Q: The target is a PqqD family protein from Thomasclavelia, possibly one domain of it, and the binder is a nanobody.

Target: MKIKPGFIIRKLADNYVVVPVNNQNEFQGMIQLNQTGAFIWQQLEAGKNEDEILSLMLEKYEISLEKAKEDITLFIEKLRKDNLIDE

Starting design: QVQLVESGGGLVQAGGSLRLSCAASGFTISGLDSHWYRQAPGKEREWVAAIDGVDGSTHYADSVKGRFTISRDNAKNTVYLQMNSLKPEDTAVYYCNVEVGPPDSPSLAYWGQGTQVTVSA

Here is the predicted structure of the unmutated complex.
């Protein structure tokens, strides 16, 4: 699974902003991501699977395994539900 | 397709009223916190109003209290901003924002492209 093509992510101050790069993108407007949301988004852009993302999150953040699994699962399901992921 | 589309902006004389709408499609706003922000030329974007997604409680910036009312119609999937007693200082692009997810977890917010409000002296 992978983020759909046609987005650019940029860091702005304390947040990340995702914008469409052409008129062929189905999304209109702007997505703002917090730090951990942007981390997962960027791993999905790189084609990482959920287990790879979990390992990277546990290396980068001081969070429990249970919290990290829940966070990844819920965030990816939200992106999938909103049609932001290519399976 | 996820979208937030603001409408209802325009030119109005001081003392007048406008009602802004923020129509969501591709996702449901019920249960999600919604906000209005504004950005005047040459200034940073400022928060204006919020409505809690669960209990519907409302909150306002001091500069708009008593003049602006945020509301939500879940059946129409739309957030509103009723603006009364408008002042030239209210001139700005108004943006709708819907937050998805708690701040202590991976989260995102959707923003619309904005609607211009111009209040003439």

How does the design sit?

A: All structures and outcomes here are computed predictions, untested by experiment. Numbering runs sequentially along each chain, without an antibody scheme.

The binder relies mainly on its CDR3 loop. Its Ser107, Ala109 and framework Trp111 pair backbone to backbone with target Asn34, Gln32 and Met30, along a strand edge. Binder Pro106 and Leu108 rest against helical target Phe75, while binder Tyr110 lies against target Phe27 and Ile31 and hydrogen-bonds to Asp82. This design is our initial reference, the best so far.

Q: What does editing binder aspartate 104 to glutamate and tyrosine 110 to valine do to affinity?

A: It lowers predicted affinity sharply, and no reliable pose emerges. Valine lacks the ring and hydroxyl that Tyr110 uses, a plausible cause, though Asp104, whose backbone bonds to target Lys67, changes too.

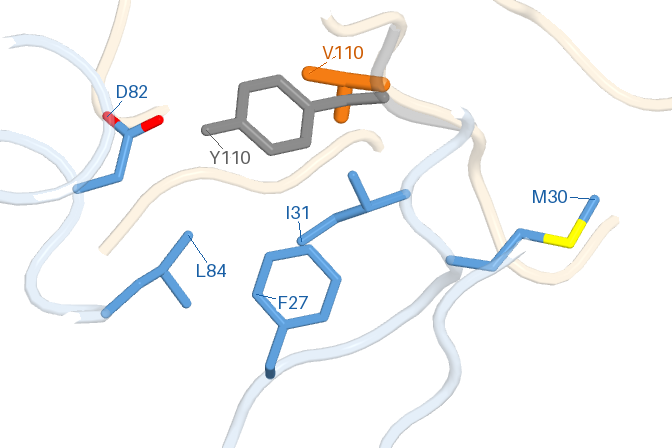
Tyrosine 110 to valine, with the old side chain gray, the new one orange, and target residues including Phe27, Ile31 and Asp82 blue. The close-ups each come from a single predicted structure, whose polar contacts are dashed; only those that persist from model to model count as bonds in the text.

Q: Tell me whether proline 106 to tyrosine with leucine 108 to tyrosine binds better or worse than the reference.

A: Worse, as modelled. Tyr108 reaches more of the target and hydrogen-bonds to its Asp82. However, Tyr106 gives up proline's packing against target Thr36, Ile40 and Asp71, and takes over Ser107's backbone pairing with target Asn34. That rearrangement may outweigh the gains.

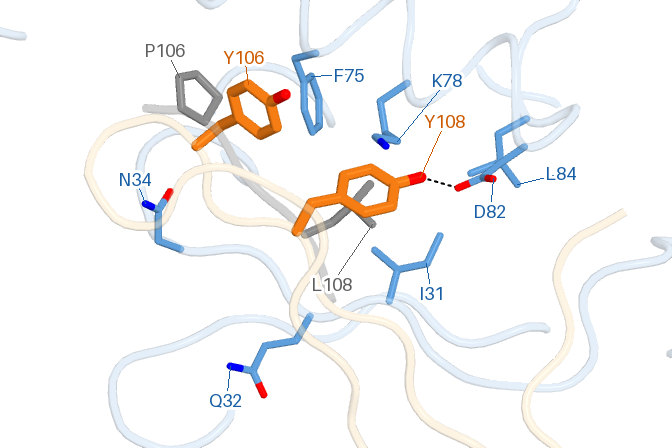
Proline 106 and leucine 108 to tyrosine, with target Asn34, Phe75 and Asp82.

Q: Does leucine 108 to proline with tyrosine 110 to leucine leave binding unchanged?

A: No, predicted binding falls steeply, with no dependable placement. Proline may distort the backbone running along the target strand, and leucine cannot reproduce tyrosine's hydrogen bond to target Asp82.

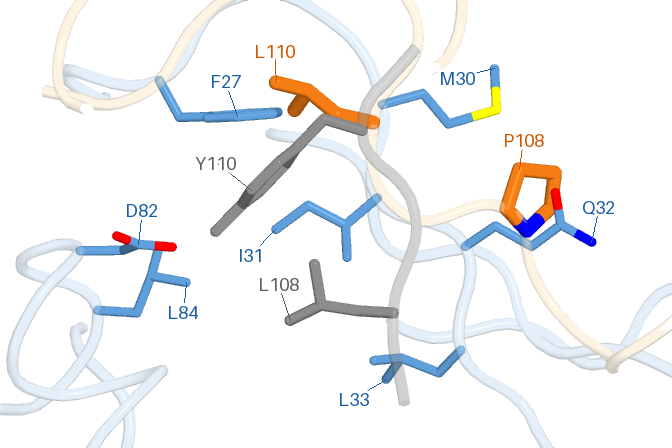
Leucine 108 to proline and tyrosine 110 to leucine, overlaid on the reference pose beside target Phe27, Ile31 and Asp82.

Q: What's the verdict on proline 106 to leucine with tyrosine 110 to isoleucine?

A: Unfavourable, with much weaker binding expected. The new contacts are uncertain, but leucine might crowd proline's niche by target Thr36 and Phe75, while isoleucine offers target Asp82 no partner.

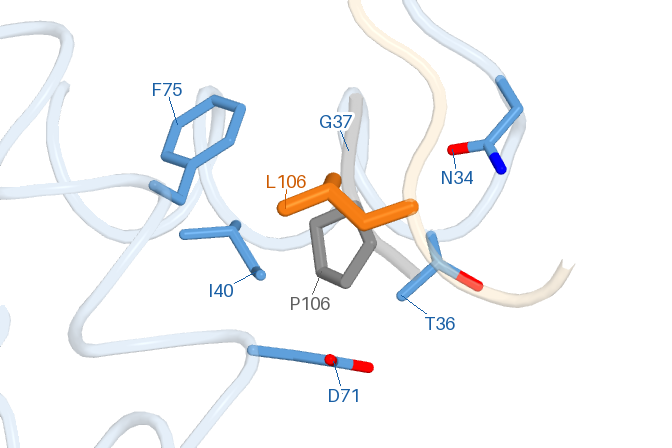
Proline 106 to leucine, among target Thr36, Ile40, Asp71 and Phe75.

Q: Is aspartate 104 to asparagine with tyrosine 110 to phenylalanine harmful or helpful?

A: Very harmful, the prediction suggests. Asn104 keeps the backbone bond to target Lys67, and Phe110 still meets target Phe27 and Ile31, but the hydrogen bond to Asp82 disappears. That points toward the tyrosine hydroxyl, although losing Asp104's charge could contribute.

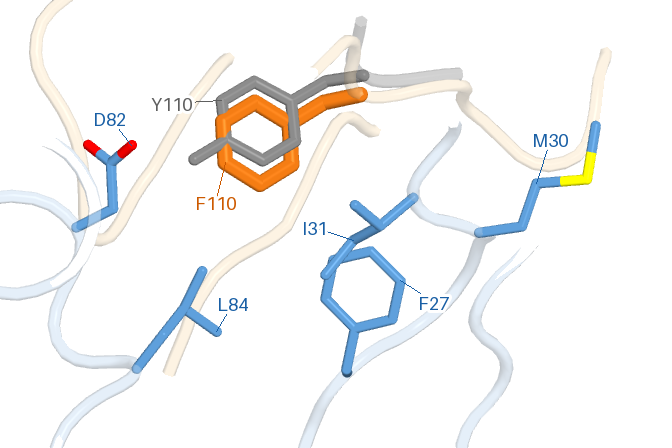
Tyrosine 110 to phenylalanine, beside target Phe27, Ile31 and Asp82.

Q: What do binder phenylalanine 27 to glutamine and serine 107 to arginine do to affinity?

A: They raise predicted affinity. In CDR1, binder Phe27 only grazes target Asp82, whereas Gln27 hydrogen-bonds to target Lys78, so an amide may better suit this charged patch. Arg107 keeps the backbone bonds to target Asn34 and trades serine's side-chain bond for packing. This candidate becomes the reference, carrying both edits.

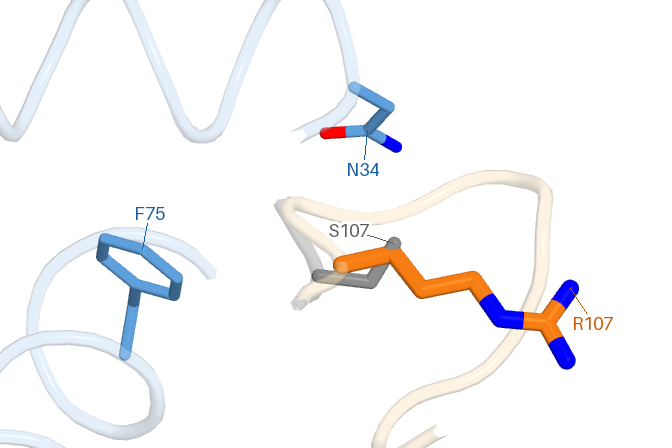
Serine 107 to arginine, with target Asn34 and Phe75.

Q: Is binding better or worse with alanine 109 to phenylalanine and tyrosine 110 to glutamine?

A: Far worse in the prediction, which settles on no clear pose. Glutamine removes the aromatic ring lying against target Phe27 and Ile31, and extra bulk at 109 might disturb pairing with target Gln32.

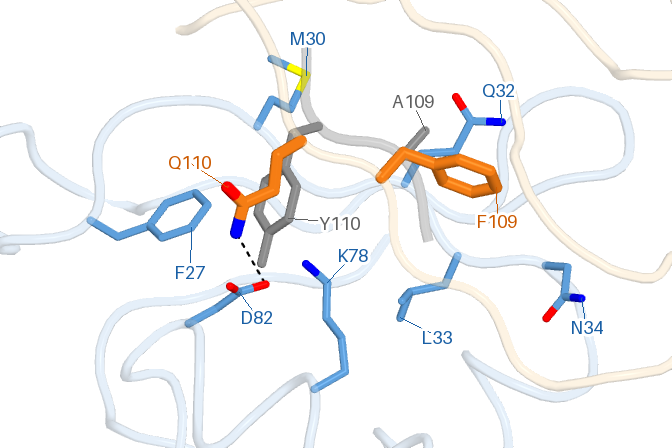
Alanine 109 to phenylalanine and tyrosine 110 to glutamine, near target Phe27, Gln32 and Asp82.

Q: Does binding hold steady with aspartate 104 to leucine and alanine 109 to proline?

A: No, computed binding drops greatly, and the pose is uncertain. Proline has no backbone amide hydrogen, so it probably disrupts Ala109's pairing with target Gln32. Leucine also removes a negative charge near target Lys67.

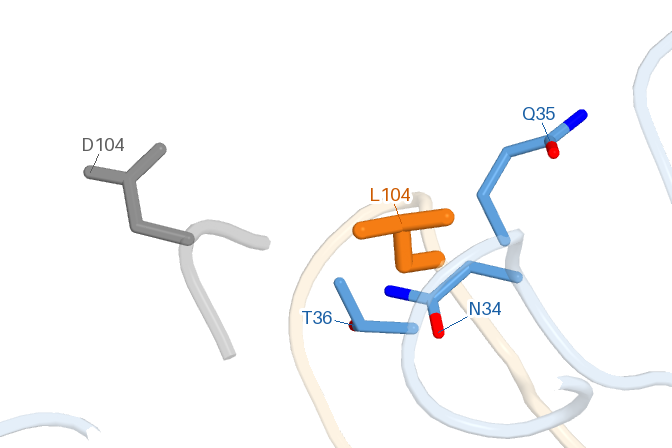
Aspartate 104 to leucine, overlaid on the reference pose near target Asn34, Gln35 and Thr36.

Q: What's the verdict on glutamine 27 to aspartate with proline 106 to glycine?

A: Strongly unfavourable for predicted binding, with no trustworthy pose to inspect. Glycine removes the side chain nestled against target Thr36 and Phe75 and may loosen the loop. Gln27, the partner of target Lys78, is gone too.

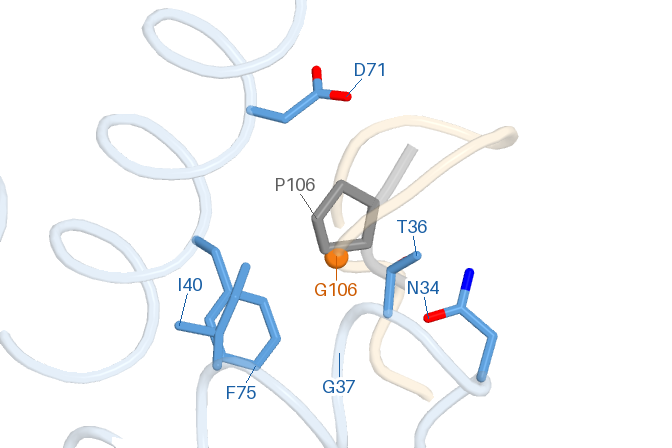
Proline 106 to glycine, among target Thr36, Ile40 and Phe75.

Q: Is binder serine 34 to methionine with arginine 107 to serine harmful or helpful?

A: Neither, apparently: predicted binding is about equal, so the reference stays. Binder position 34 makes no lasting target contact either way, and Ser107 preserves the backbone bonds to target Asn34. This hints that the earlier gain owes more to Gln27 than to Arg107.

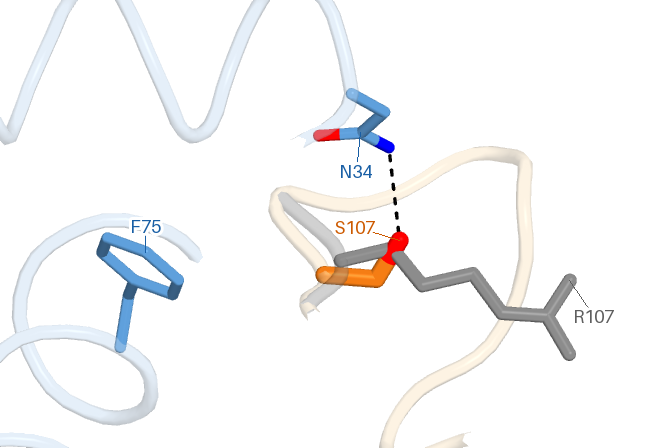
Arginine 107 to serine, with target Asn34 and Phe75.

Q: What do arginine 107 to threonine and tyrosine 110 to phenylalanine do to affinity?

A: They greatly lower modelled affinity, leaving the placement unresolved. The hydroxyl that bonds to target Asp82 is missing again, though branched threonine might also sit poorly by target Asn34.

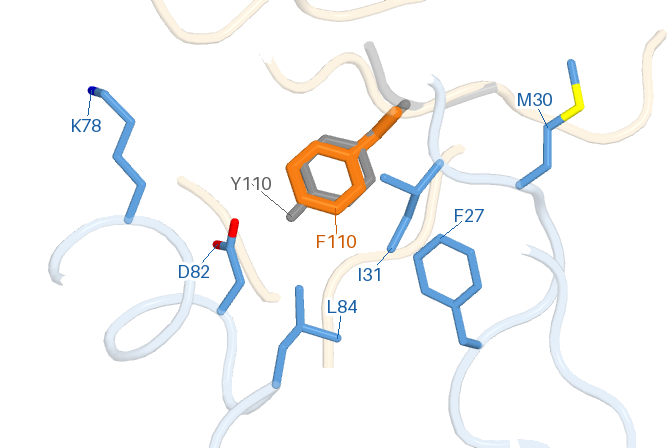
Tyrosine 110 to phenylalanine, near target Phe27, Ile31, Lys78 and Asp82.

Q: Tell me whether arginine 107 to histidine with leucine 108 to glutamine binds better or worse.

A: Much worse, by prediction. His107 abandons target Asn34 for the hydrophobic patch of Ile31, Leu33 and Phe75. Gln108 leaves leucine's place against target Ile31 and bonds to target Asn15 and Gln32. The loop appears to slip out of register, perhaps to avoid burying a polar side chain.

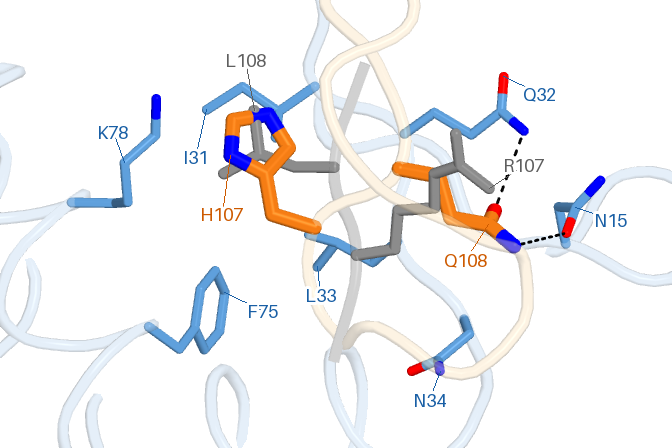
Arginine 107 to histidine and leucine 108 to glutamine, with target Asn15, Ile31, Gln32 and Phe75.

Q: Do proline 103 to asparagine and proline 106 to valine leave binding unchanged?

A: No, predicted binding goes up. Pro103 merely brushes target Asn34, whereas Asn103 hydrogen-bonds to target Asp71 and rests on Leu74. Val106 retains proline's contacts except target Ile40. Binder Pro102 now meets target Leu74 and Phe75, although Asp104 loses its bond to target Lys67. A closer fit along the helix may explain the gain, and both edits enter the reference.

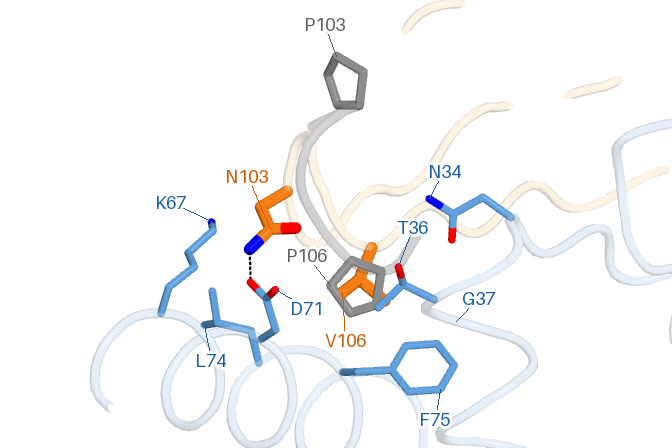
Proline 103 to asparagine and proline 106 to valine, with target Thr36, Asp71, Leu74 and Phe75.

Q: What's the verdict on glutamine 27 to aspartate with arginine 107 to threonine?

A: Unfavourable, with far weaker computed binding. Asp27 replaces glutamine's hydrogen bond with salt bridges to target Lys78 and Lys81, but also approaches the negative target Asp82. Thr107 keeps the backbone bonds to target Asn34, so repulsion is a plausible cause, though threonine isn't cleared.

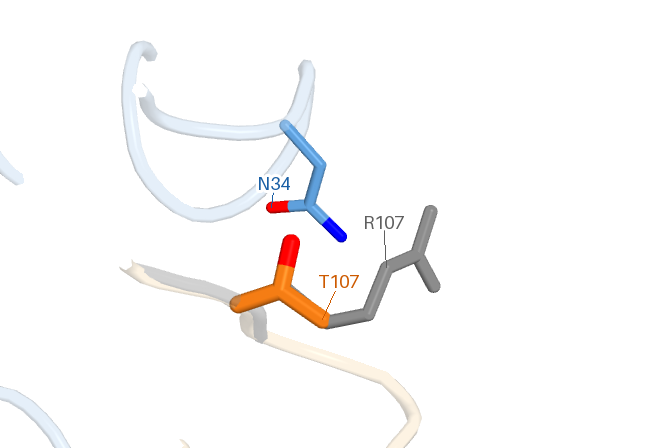
Arginine 107 to threonine, beside target Asn34.

Q: Is asparagine 103 to glutamine with leucine 108 to isoleucine harmful or helpful?

A: Very harmful, as modelled. The longer Gln103 loses asparagine's hold on target Asp71 and Leu74, while Ile108 touches the same residues as leucine. Binder Gln1 and Gln3 also lose bonds to the target backbone. Side-chain length or branching seems to matter even when the chemistry is conserved.

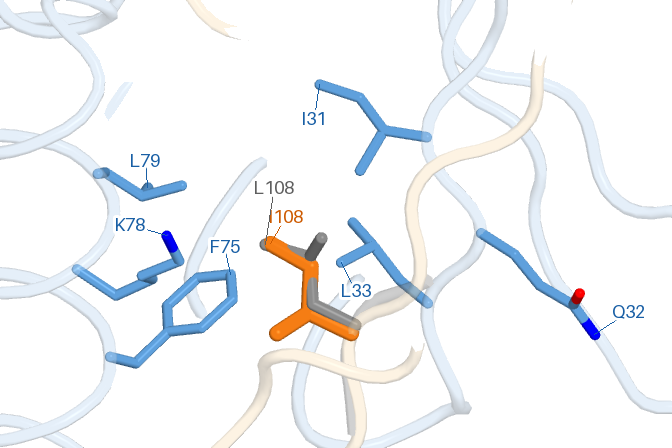
Leucine 108 to isoleucine, against target Ile31, Leu33 and Phe75.

Q: What do glutamine 27 to phenylalanine and arginine 107 to serine do to affinity?

A: They lower expected affinity. Restoring these starting residues removes the hydrogen bond to target Lys78, while Ser107 keeps arginine's contacts with target Asn34. That again suggests Gln27 is useful, though binder Asn103 and Leu108 also lose some packing.

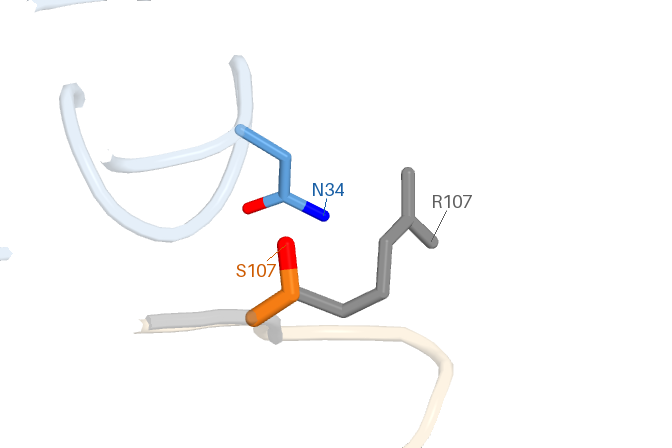
Arginine 107 to serine, beside target Asn34.

Q: Does valine 100 to glutamate with serine 105 to lysine bind better or worse than the reference?

A: Far worse in the prediction, without a convincing pose. Val100 leans on target Lys78, and Ser105 hydrogen-bonds to target Lys67 and Asp71. Glutamate may pack less well, while lysine could crowd serine's site and repel target Lys67.

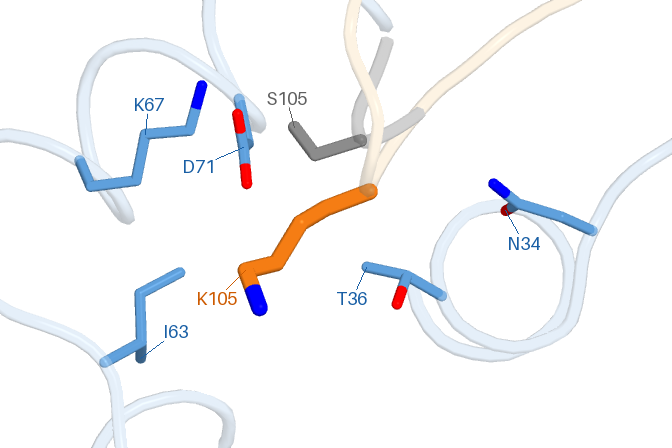
Serine 105 to lysine, near target Asn34, Lys67 and Asp71.

Q: Is binding unchanged with valine 100 to isoleucine and serine 105 to isoleucine?

A: No, modelled binding falls sharply. Ile100 still meets target Lys78. Ile105 gains packing and backbone bonds but loses serine's side-chain bonds to target Lys67 and Asp71, and binder Gln1, Gln3 and Pro102 lose contacts too. Covering charged residues with a hydrophobic group may cost more than it returns.

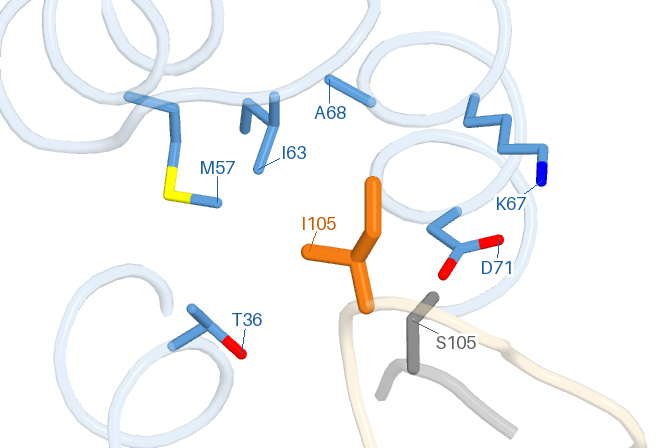
Serine 105 to isoleucine, among target Thr36, Ile63, Lys67 and Asp71.

Q: What's the verdict on proline 102 to leucine with alanine 109 to tyrosine?

A: Unfavourable, with much weaker predicted binding. Both positions keep their contacts, adding packing on target Lys78 and Gln32 respectively. Binder Gln1 loses a hydrogen bond and Tyr110 some packing, but the contacts don't readily explain so large a drop.

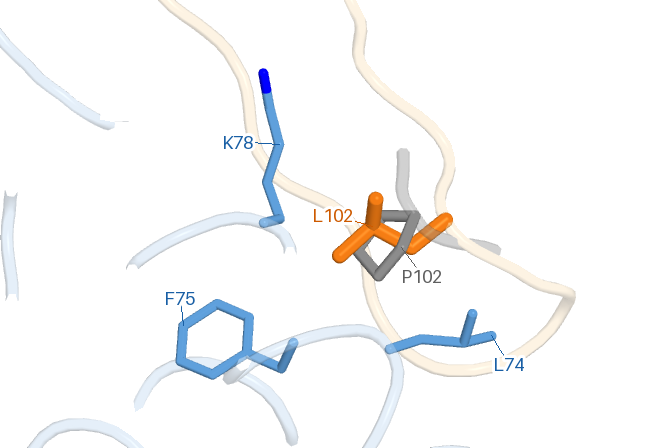
Proline 102 to leucine, beside target Leu74, Phe75 and Lys78.

Q: Which design comes out best overall?

A: The candidate combining phenylalanine 27 to glutamine, proline 103 to asparagine, proline 106 to valine and serine 107 to arginine. It is predicted to bind far better than the start, with a confidently modelled interface.

Final design: QVQLVESGGGLVQAGGSLRLSCAASGQTISGLDSHWYRQAPGKEREWVAAIDGVDGSTHYADSVKGRFTISRDNAKNTVYLQMNSLKPEDTAVYYCNVEVGPNDSVRLAYWGQGTQVTVSA

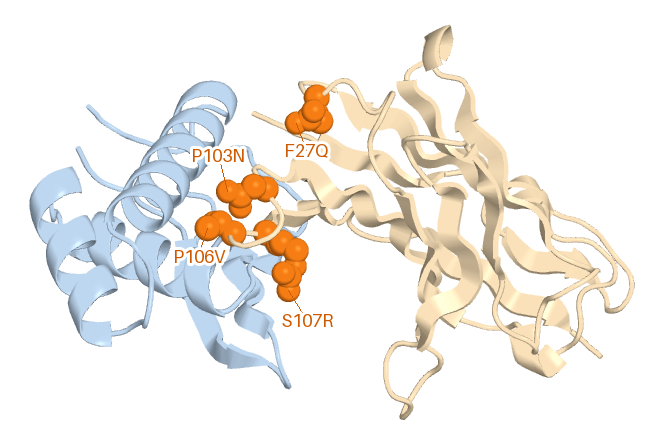
The final complex, with the target pale blue, the binder pale orange and side chains that differ from the start as orange spheres.

Q: So what does this target want from a binder?

A: The edits come in pairs, so preferences at single positions are inferences. The predictions favor backbone pairing from binder 107, 109 and 111 to target Asn34, Gln32 and Met30, with arginine or serine at 107 and small alanine at 109. Alongside, they favor leucine at 108 against the hydrophobic patch and tyrosine at 110, offering both a ring and a hydroxyl for target Asp82.

Along the target helices, they favor compact nonpolar side chains, binder Val100, Pro102 and Val106, mixed with neutral hydrogen-bonding ones: Gln27 for target Lys78, Asn103 for target Asp71, and Ser105 for target Lys67 and Asp71.

They disfavor replacing Tyr110, putting proline at 108 or 109, glutamine at 108 or aspartate at 27, enlarging 105 or 109, and placing glycine or a large residue at 106.